Q: How does an antibody grip a site where small hydrophobic side chains and prolines lie among charges of both signs? The target is a VOC domain-containing protein from Actinomycetes, and the binder is an antibody Fv.

Target: MIGQLHSVVIDAPDAYALATFYADLLGMEVSKGSPGDDWVVVTGQGYRLAFQQAPDLRPPDWPDRERPQQFHLDVRVADIGEAEPKALALGARKLPGGGGDFRVYADPVGHPFCLVWDAA

Starting design: VH: QVQLVQSGAEVKKPGASVKVSCKAFGYTFTDYTIHWVRQAPGQGLEWVGWIVPSVDFKRYAQKFQGRVTMTRDTSISTAYMELSRLRSDDTAVYYCARSDIDNFHPLDSWGQGTMVTVSS VL: DIQMTQSPSSVSASVGDRVTIACQASQYINNYLNWYQQRPGKAPQLLIYATDNLESGVPSRFSGSGSGTDFTLTINSLQPEDFATYYCQQQFVATLTFGGGTKLEIK

Backbone model:
């Protein structure tokens, strides 16, 4: 073992705005950073997410291949019928490509992520 | 035809509370988010908050935290906004409006407004 | 909060004129920018959503453009019914904000 996972870092044109979306989505807290900062940290549940300002961000073209995603988050939910309306109200947008136990969304800046659950 | 019908005008003294209702017609109430927006006389629009009726999920503007409560009764397709500890600068027309949960979420239908006057 | 700044705060124009209203966000909002028209004594009405999409029933003389932080509403060939107040509104984050409004008055 050389090291431990410290954080996942996500690019955003506005680091604080995107950090707020994930803090709400995951029930975590902004633990470092303020509006306008180029580096914002969200912590909770033993996880650390960081948000790095990228004014020139061009979001992935899910599911197209011109700008393919490289990574995305999977967010486990207990009940998709309860979770989906909440995620959409926070600023998520539906994307194509879901299955029997996951659905695909874009965050407010266009990064794909999934809500995942245990299928019956 | 989509329609949001609000309760009638209210006159209140400082320190009182007011509860405004918004009844939805012509669409599936639980498929849309309900927003509350106010407009003081001669002033612009100010967002108060939203509620997702299907899952009773809500968000308030920071300046109203601790004074506003948004609720709904899905059996009668009605949303409510209660504002407590009223002061003279709460005098405004209060609108309800809806936004689609499933896609980009403009306020595509508005109620007629409810005038709330706070005076001693 | 994302601050929305509209300019000008008012404009006088004649029927047939072309009018441009600007809206600037304090932070990036992608294309999540809506425009509303409010006639005196009436509730606001949606005109344009997602920067440049006209709501059903809105005349083609209205158009929107912009991205990121800078947005524009354009009204070509003003009509008498267009004299109203116009508001921009961001929906990028869960806490919505409106611009201060632009009052369009008949000259």
């Amino acid at each position: 073992m050389i090291g431990q996972l410290h954080s996942v870092v996500i690019d955003a044109p506005d680091a604080y705005a995107l950090a707020t979306f994930y803090a709400d989505l995951l029930g975590m807290e902004v633990s470092k950073g303020s509006p306008g900062d180029d580096w914002v940290v969200v912590t909770g549940q033993g996880y650390r997410l960081a948000f790095q300002q990228a004014p020139d961000l061009r979001p992935p073209d899910w599911p197209d291949r011109e700008r393919p995603q490289q990574f995305h988050l999977d967010v486990r939910v207990a009940d998709i019928g309860e979770a989906e309306p909440k995620a959409l109200a926070l600023g998520a947008r539906k994307l194509p490509g879901g299955g029997g136990d996951f659905r695909v969304y874009a965050d407010p800046v266009g990064h794909p992520f999934c809500l995942v659950w245990d299928a019956a | 035809q989509v329609q949001l019908v609000q309760s009638g005008a209210e006159v209140k003294k400082p320190g009182a509370s007011v509860k405004v209702s918004c009844k939805a017609f012509g669409y599936t109430f639980t498929d849309y988010t309900i927003h509350w927006v106010r407009q003081a006389p001669g002033q612009g629009l100010e967002w108060v908050g939203w509620i997702v009726p299907s899952v009773d999920f809500k968000r308030y503007a920071q300046k109203f935290q601790g004074r506003v409560t948004m609720t709904r009764d899905t059996s009668i397709s009605t949303a409510y906004m209660e504002l407590s500890r009223l002061r003279s600068d709460d005098t405004a027309v209060y609108y309800c409006a809806r936004s689609d949960i499933d896609n980009f979420h403009p306020l595509d239908s508005w109620g007629q407004g409810t005038m709330v006057t706070v005076s001693s | 909060d994302i601050q929305m700044t509209q300019s000008p705060s008012s404009v006088s124009a004649s029927v047939g004129d072309r009018v441009t209203i600007a809206c600037q966000a304090s932070q990036y909002i992608n294309n999540y920018l809506n425009w509303y028209q409010q006639r005196p004594g009436k509730a606001p009405q949606l005109l344009i959503y997602a920067t440049d999409n006209l709501e059903s029933g809105v005349p083609s003389r209205f158009s929107g453009s912009g991205s990121g932080t800078d947005f524009t509403l354009t009204i070509n060939s003003l009509q008498p019914e267009d004299f109203a107040t116009y508001y921009c509104q961001q929906q990028f984050v869960a806490t919505l904000t409106f611009g201060g409004g632009t009052k369009l008055e008949i000259k």

A: It has to cover the nonpolar surface while accommodating the charges. Every structure and binding effect discussed here is computed, not measured. Binder residues carry H: or L: for the heavy or light chain, target residues have no prefix, and numbering is sequential along each chain.

At the start, CDR-H2 and CDR-H3 lie against the target helix bearing E82, P85, K86, L88, A89 and L90. The light chain's contacts include P13, D14, A17, R93, P108 and V109.

Q: In CDR-H2, H:F57 rests on K86 and L90. Is H:F57Y a favourable swap?

A: It is predicted to be neutral, so the starting sequence remains the working design. Tyrosine keeps the K86 contact but not the one with L90. Retaining the aromatic ring probably makes the swap tolerable.

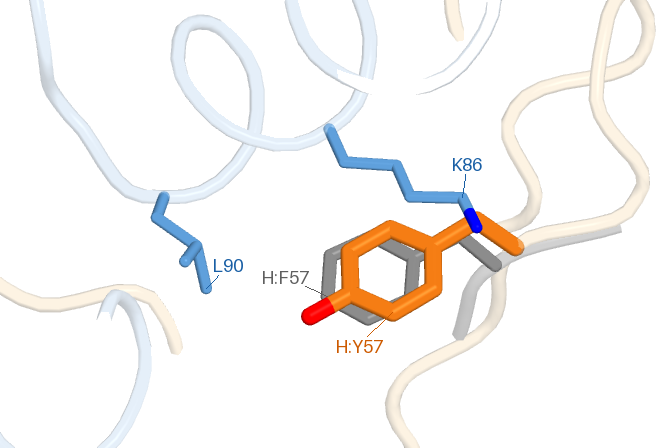
H:F57Y beside K86 and L90, with the old side chain gray, the new one orange and target residues blue. In every panel, a dashed line is a polar contact in that particular model; the text counts only contacts that most of the models share.

Q: H:F104 in CDR-H3 only grazes R93. Is the H:F104S variant worth pursuing?

A: Yes, it is predicted to bind better and becomes the working design. Serine makes no lasting target contact, but neighbouring H:N103 gains a hydrogen bond to the L88 backbone. Removing the bulky ring may let the loop settle differently.

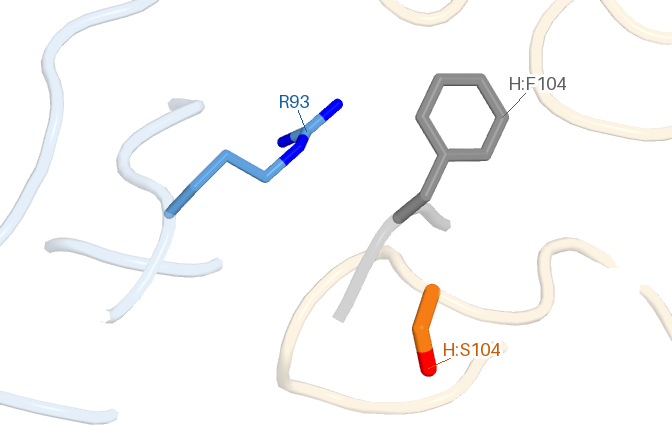
H:F104S near target R93.

Q: H:P106, in the same loop, has no stable contact with the target. What does H:P106I do to affinity?

A: Predicted affinity holds steady, and proline stays. Isoleucine doesn't engage the target either, but other contacts shift. H:D102 packs and forms a salt bridge with K94, and H:H105 hydrogen-bonds to the A89 backbone, while H:N103 loses its bond to L88. These changes may offset one another.

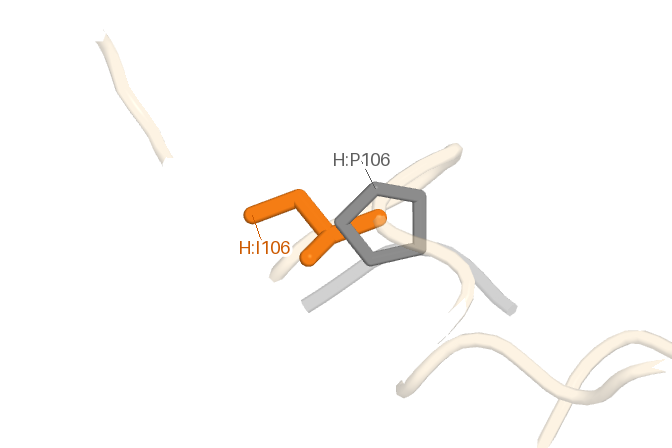
H:P106I, with no target residue near enough to draw.

Q: In CDR-H2, H:S54 brushes P85, and H:F57 lies on K86 and L90. Is H:S54G/H:F57E favourable?

A: No, predicted binding is far worse, and the pair is dropped. No reliable bound arrangement emerges, so there are no new contacts to read. Glycine may loosen the loop and glutamate removes a ring from L90, but their effects can't be separated here.

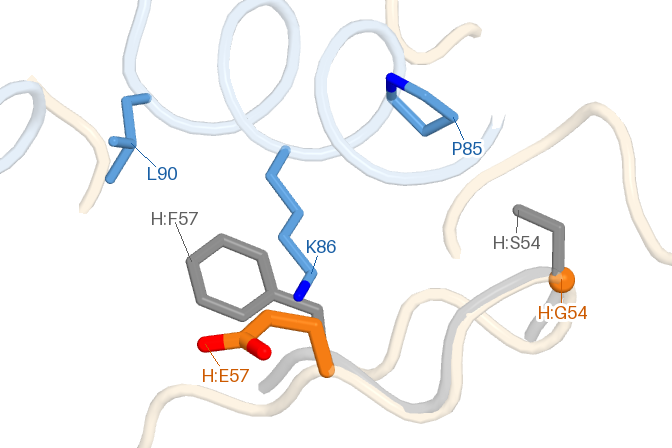
H:S54G/H:F57E laid onto the earlier design's pose, with P85, K86 and L90.

Q: H:V55 in CDR-H2 sits against E82, P85 and K86. L:Y32 in CDR-L1 touches R93 and P108 and hydrogen-bonds to the P108 backbone. Is H:V55R/L:Y32E worth pursuing?

A: No, it is expected to bind far worse, and its placement on the target is uncertain. Both swaps put charges where uncharged side chains pack, so either could be responsible.

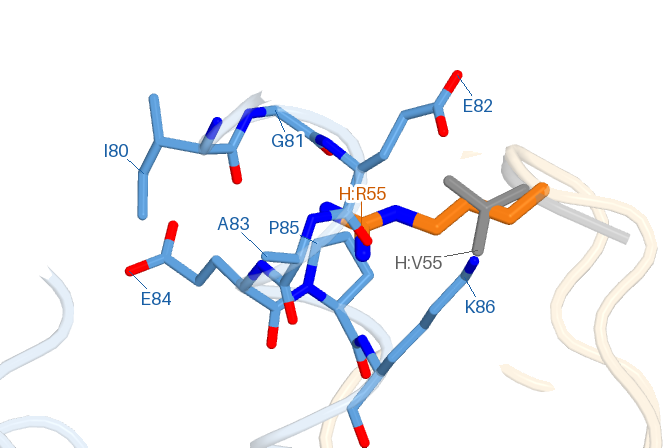
H:V55R from the double variant, laid onto the earlier pose beside target residues I80 to K86.

Q: What does H:V55R alone do to affinity, replacing the same valine against E82, P85 and K86?

A: It sharply lowers predicted affinity, again without a dependable pose, so valine stays. Arginine might seem a partner for E82, but it is probably too long for this spot, and K86 could repel it. This swap suffices for a large loss, leaving the effect of L:Y32E unknown.

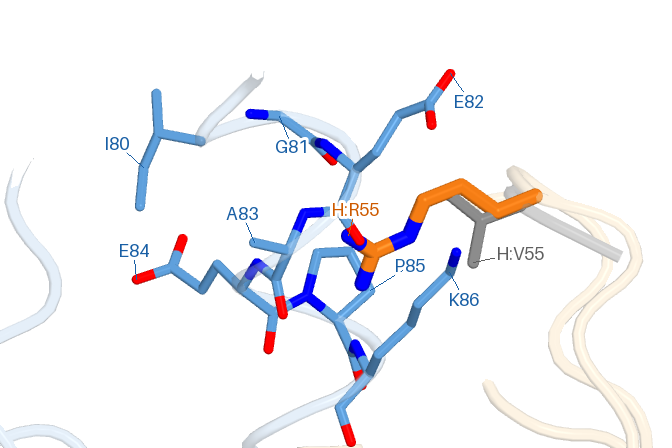
H:V55R laid onto the earlier pose, with E82, P85, K86 and their neighbours.

Q: L:Q27 in CDR-L1 lightly touches D14 and A17, while L:T95 in CDR-L3 has no persistent target contact. Is L:Q27R/L:T95N favourable?

A: Yes, the prediction is favourable, and both swaps join the working design. L:R27 lies against D14 and forms a salt bridge with it. L:N95 makes no stable contact, and L:Y32 loses its hydrogen bond to P108. The new charge pair is the likeliest explanation, although neither swap is isolated.

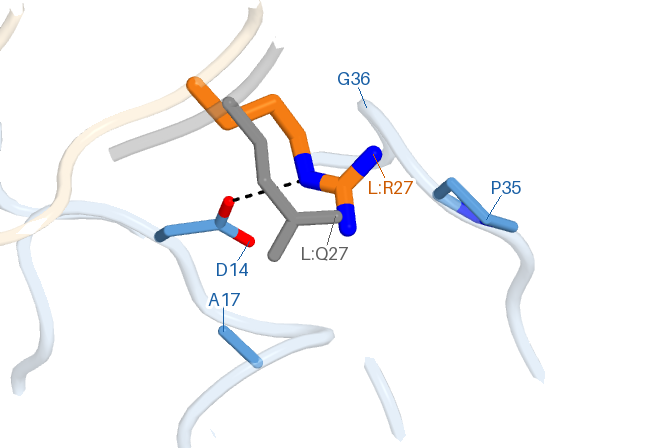
L:Q27R with D14, A17, P35 and G36.

Q: In CDR-H2, H:W50 covers A89, and H:V55 now touches E82 and K86. Is H:W50A/H:V55E worth pursuing?

A: No, modelled binding is far worse, with no trustworthy pose, and neither swap is kept. Alanine gives up tryptophan's broad surface, while glutamate brings a negative charge near E82. Either or both may cause the loss.

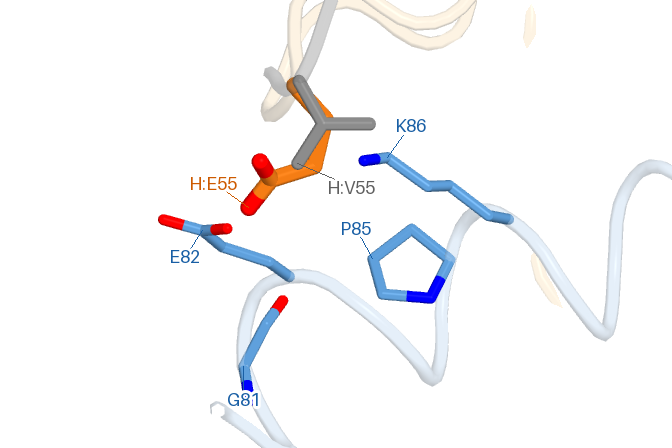
H:V55E with G81, E82, P85 and K86.

Q: H:V55 still meets E82 and K86, and H:N103 bonds to the L88 backbone while leaning on R93. What does H:V55I/H:N103D do to affinity?

A: It greatly lowers computed affinity and is set aside. The complex is too uncertain for contacts to explain why. Isoleucine may crowd the helix, and aspartate lacks the amide with which asparagine can donate a hydrogen bond to a backbone carbonyl. Even swaps that look conservative can be costly together.

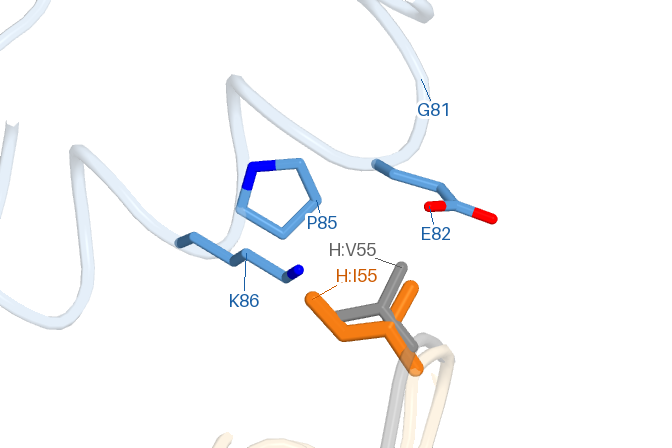
H:V55I with G81, E82, P85 and K86.

Q: H:F57 contacts K86 and L90, whereas L:N31 in CDR-L1 has no regular partner on the target. Is H:F57Y/L:N31Y favourable?

A: Yes, predicted binding improves, and this becomes the working design. H:Y57 touches both K86 and L90, and L:Y31 hydrogen-bonds to R93. Since H:F57Y alone is neutral in the starting design, the gain probably comes from tyrosine's longer reach at L:31, though the background has changed.

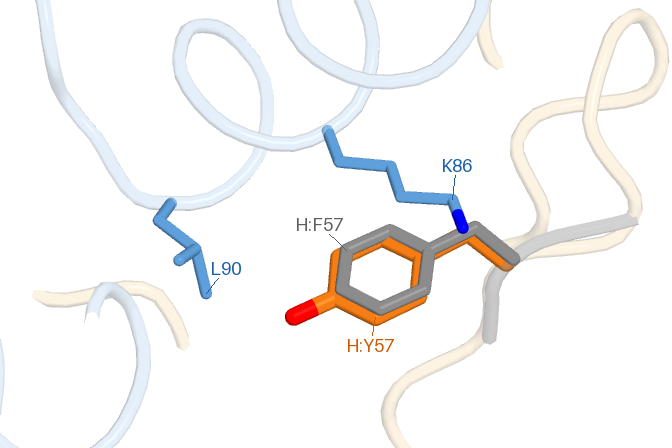
H:F57Y from the double variant, with K86 and L90.

Q: H:Y57 rests on K86 and L90, and L:R27 pairs with D14 and touches P35. Is the reversal H:Y57F/L:R27Q worth pursuing?

A: No, it is predicted to bind far worse, so tyrosine and arginine stay. Phenylalanine preserves the K86 and L90 contacts, but glutamine only skims D14 and A17. Given the earlier neutral exchange of rings at H:57, losing arginine's salt bridge and packing is the likelier cause.

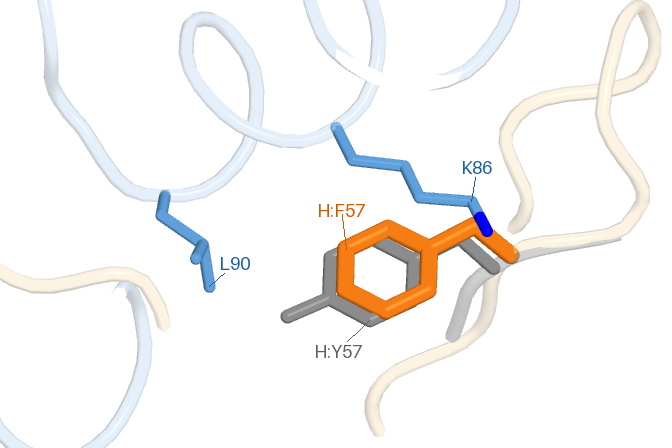
H:Y57F with K86 and L90.

Q: H:D102 in CDR-H3 now makes just a glancing contact with L88. What does H:D102L do to affinity?

A: It lowers predicted affinity, so aspartate stays. Leucine finds no lasting contact, H:I101 shifts from P85 to L88, and H:N103 loses its bond to the L88 backbone. Aspartate may help hold the loop in a shape that positions its neighbours.

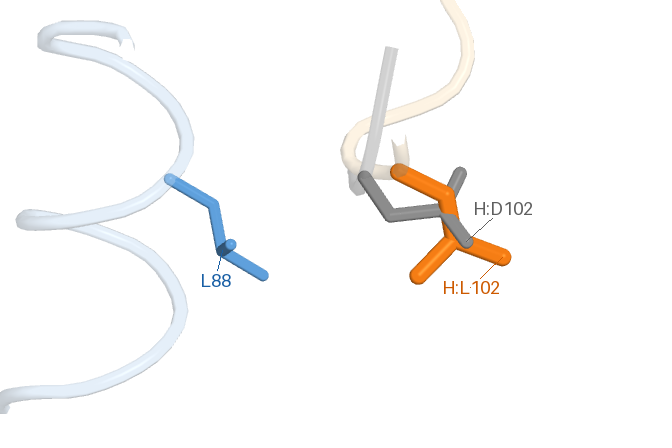
H:D102L near target L88.

Q: The ring of H:Y57 spans K86 and L90. Is H:Y57E favourable?

A: No, it is computed to be strongly unfavourable and is not kept. Glutamate contacts K86 and even forms a salt bridge with it, but no longer touches L90. A charge pair apparently cannot replace a ring covering leucine and the hydrocarbon part of lysine. This also fits the loss with H:S54G/H:F57E.

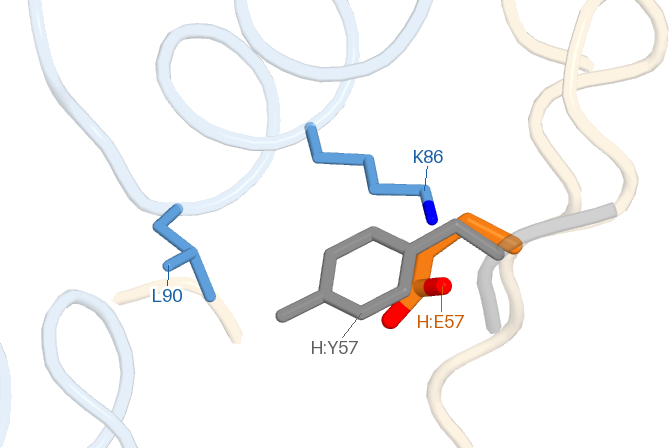
H:Y57E with K86 and L90.

Q: In CDR-L1, L:N30 hydrogen-bonds to the P108 backbone, and L:Y32 lies against that proline. Is L:N30I/L:Y32M worth pursuing?

A: No, it is expected to bind worse, and both original residues stay. Isoleucine merely brushes P108 and V109, and methionine scarcely reaches R93. The lost hydrogen bond and the lost ring against proline could each contribute.

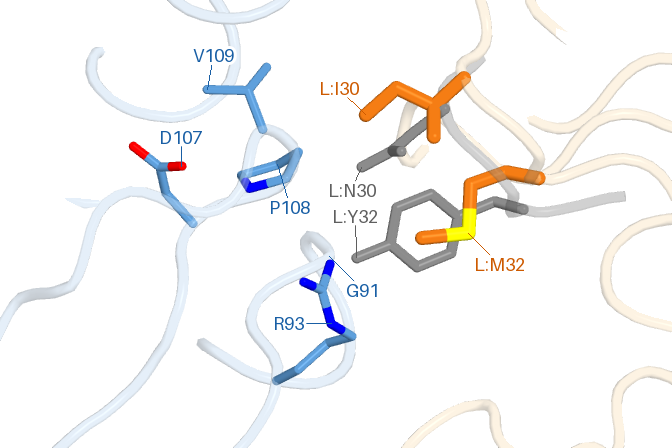
L:N30I/L:Y32M with G91, R93, D107, P108 and V109.

Q: H:W50 sits over A89. What does H:W50I do to affinity?

A: It lowers modelled affinity, so tryptophan stays. Isoleucine hardly reaches A89, H:Y57 trades L90 for A89, and L:R27 adds packing against D14. A small target side chain like alanine probably needs a large partner here to fill the space.

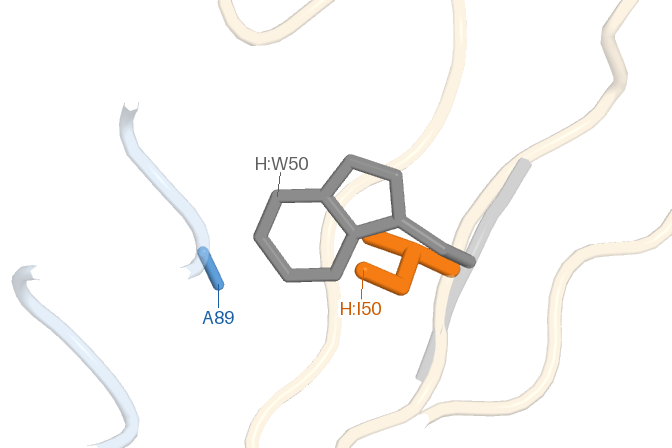
H:W50I near target A89.

Q: Which design comes out best overall?

A: The one carrying H:F57Y/H:F104S/L:Q27R/L:N31Y/L:T95N. It is predicted to bind far better than the start, and its interface is modelled with confidence.

Final design: VH: QVQLVQSGAEVKKPGASVKVSCKAFGYTFTDYTIHWVRQAPGQGLEWVGWIVPSVDYKRYAQKFQGRVTMTRDTSISTAYMELSRLRSDDTAVYYCARSDIDNSHPLDSWGQGTMVTVSS VL: DIQMTQSPSSVSASVGDRVTIACQASRYINYYLNWYQQRPGKAPQLLIYATDNLESGVPSRFSGSGSGTDFTLTINSLQPEDFATYYCQQQFVANLTFGGGTKLEIK

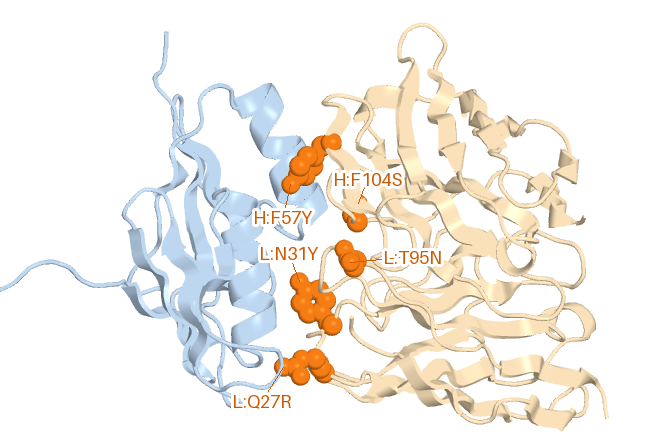
The whole final complex, with the target pale blue, the binder pale orange and side chains that differ from the start as orange spheres.

Q: What does this target want from a binder?

A: Along the helix, the predictions favour uncharged packing: a large ring at H:50 over A89, compact valine at H:55 against E82, P85 and K86, and phenylalanine or tyrosine at H:57 over K86 and L90. In CDR-H3 they favour serine over phenylalanine at H:104, with H:D102 retained and H:N103 bonding to the L88 backbone.

On the light chain, where the evidence comes from paired swaps, they favour arginine at L:27 for D14, tyrosine at L:31 for R93, and L:N30 and L:Y32 at P108. The modelled interface also includes H:R59 paired with D24, H:I101 on P85, L:Y28 on P13, L:A94 on L90, and L:F92 on A17, P108 and V109, though no variant tests them.

The predictions argue against shrinking H:W50, putting arginine at H:55 or glutamate at H:57, and making H:D102 leucine. A nearby opposite charge is not reason enough for a swap: a salt bridge appears to help where it replaces a marginal contact, but does not make up for lost packing on the helix.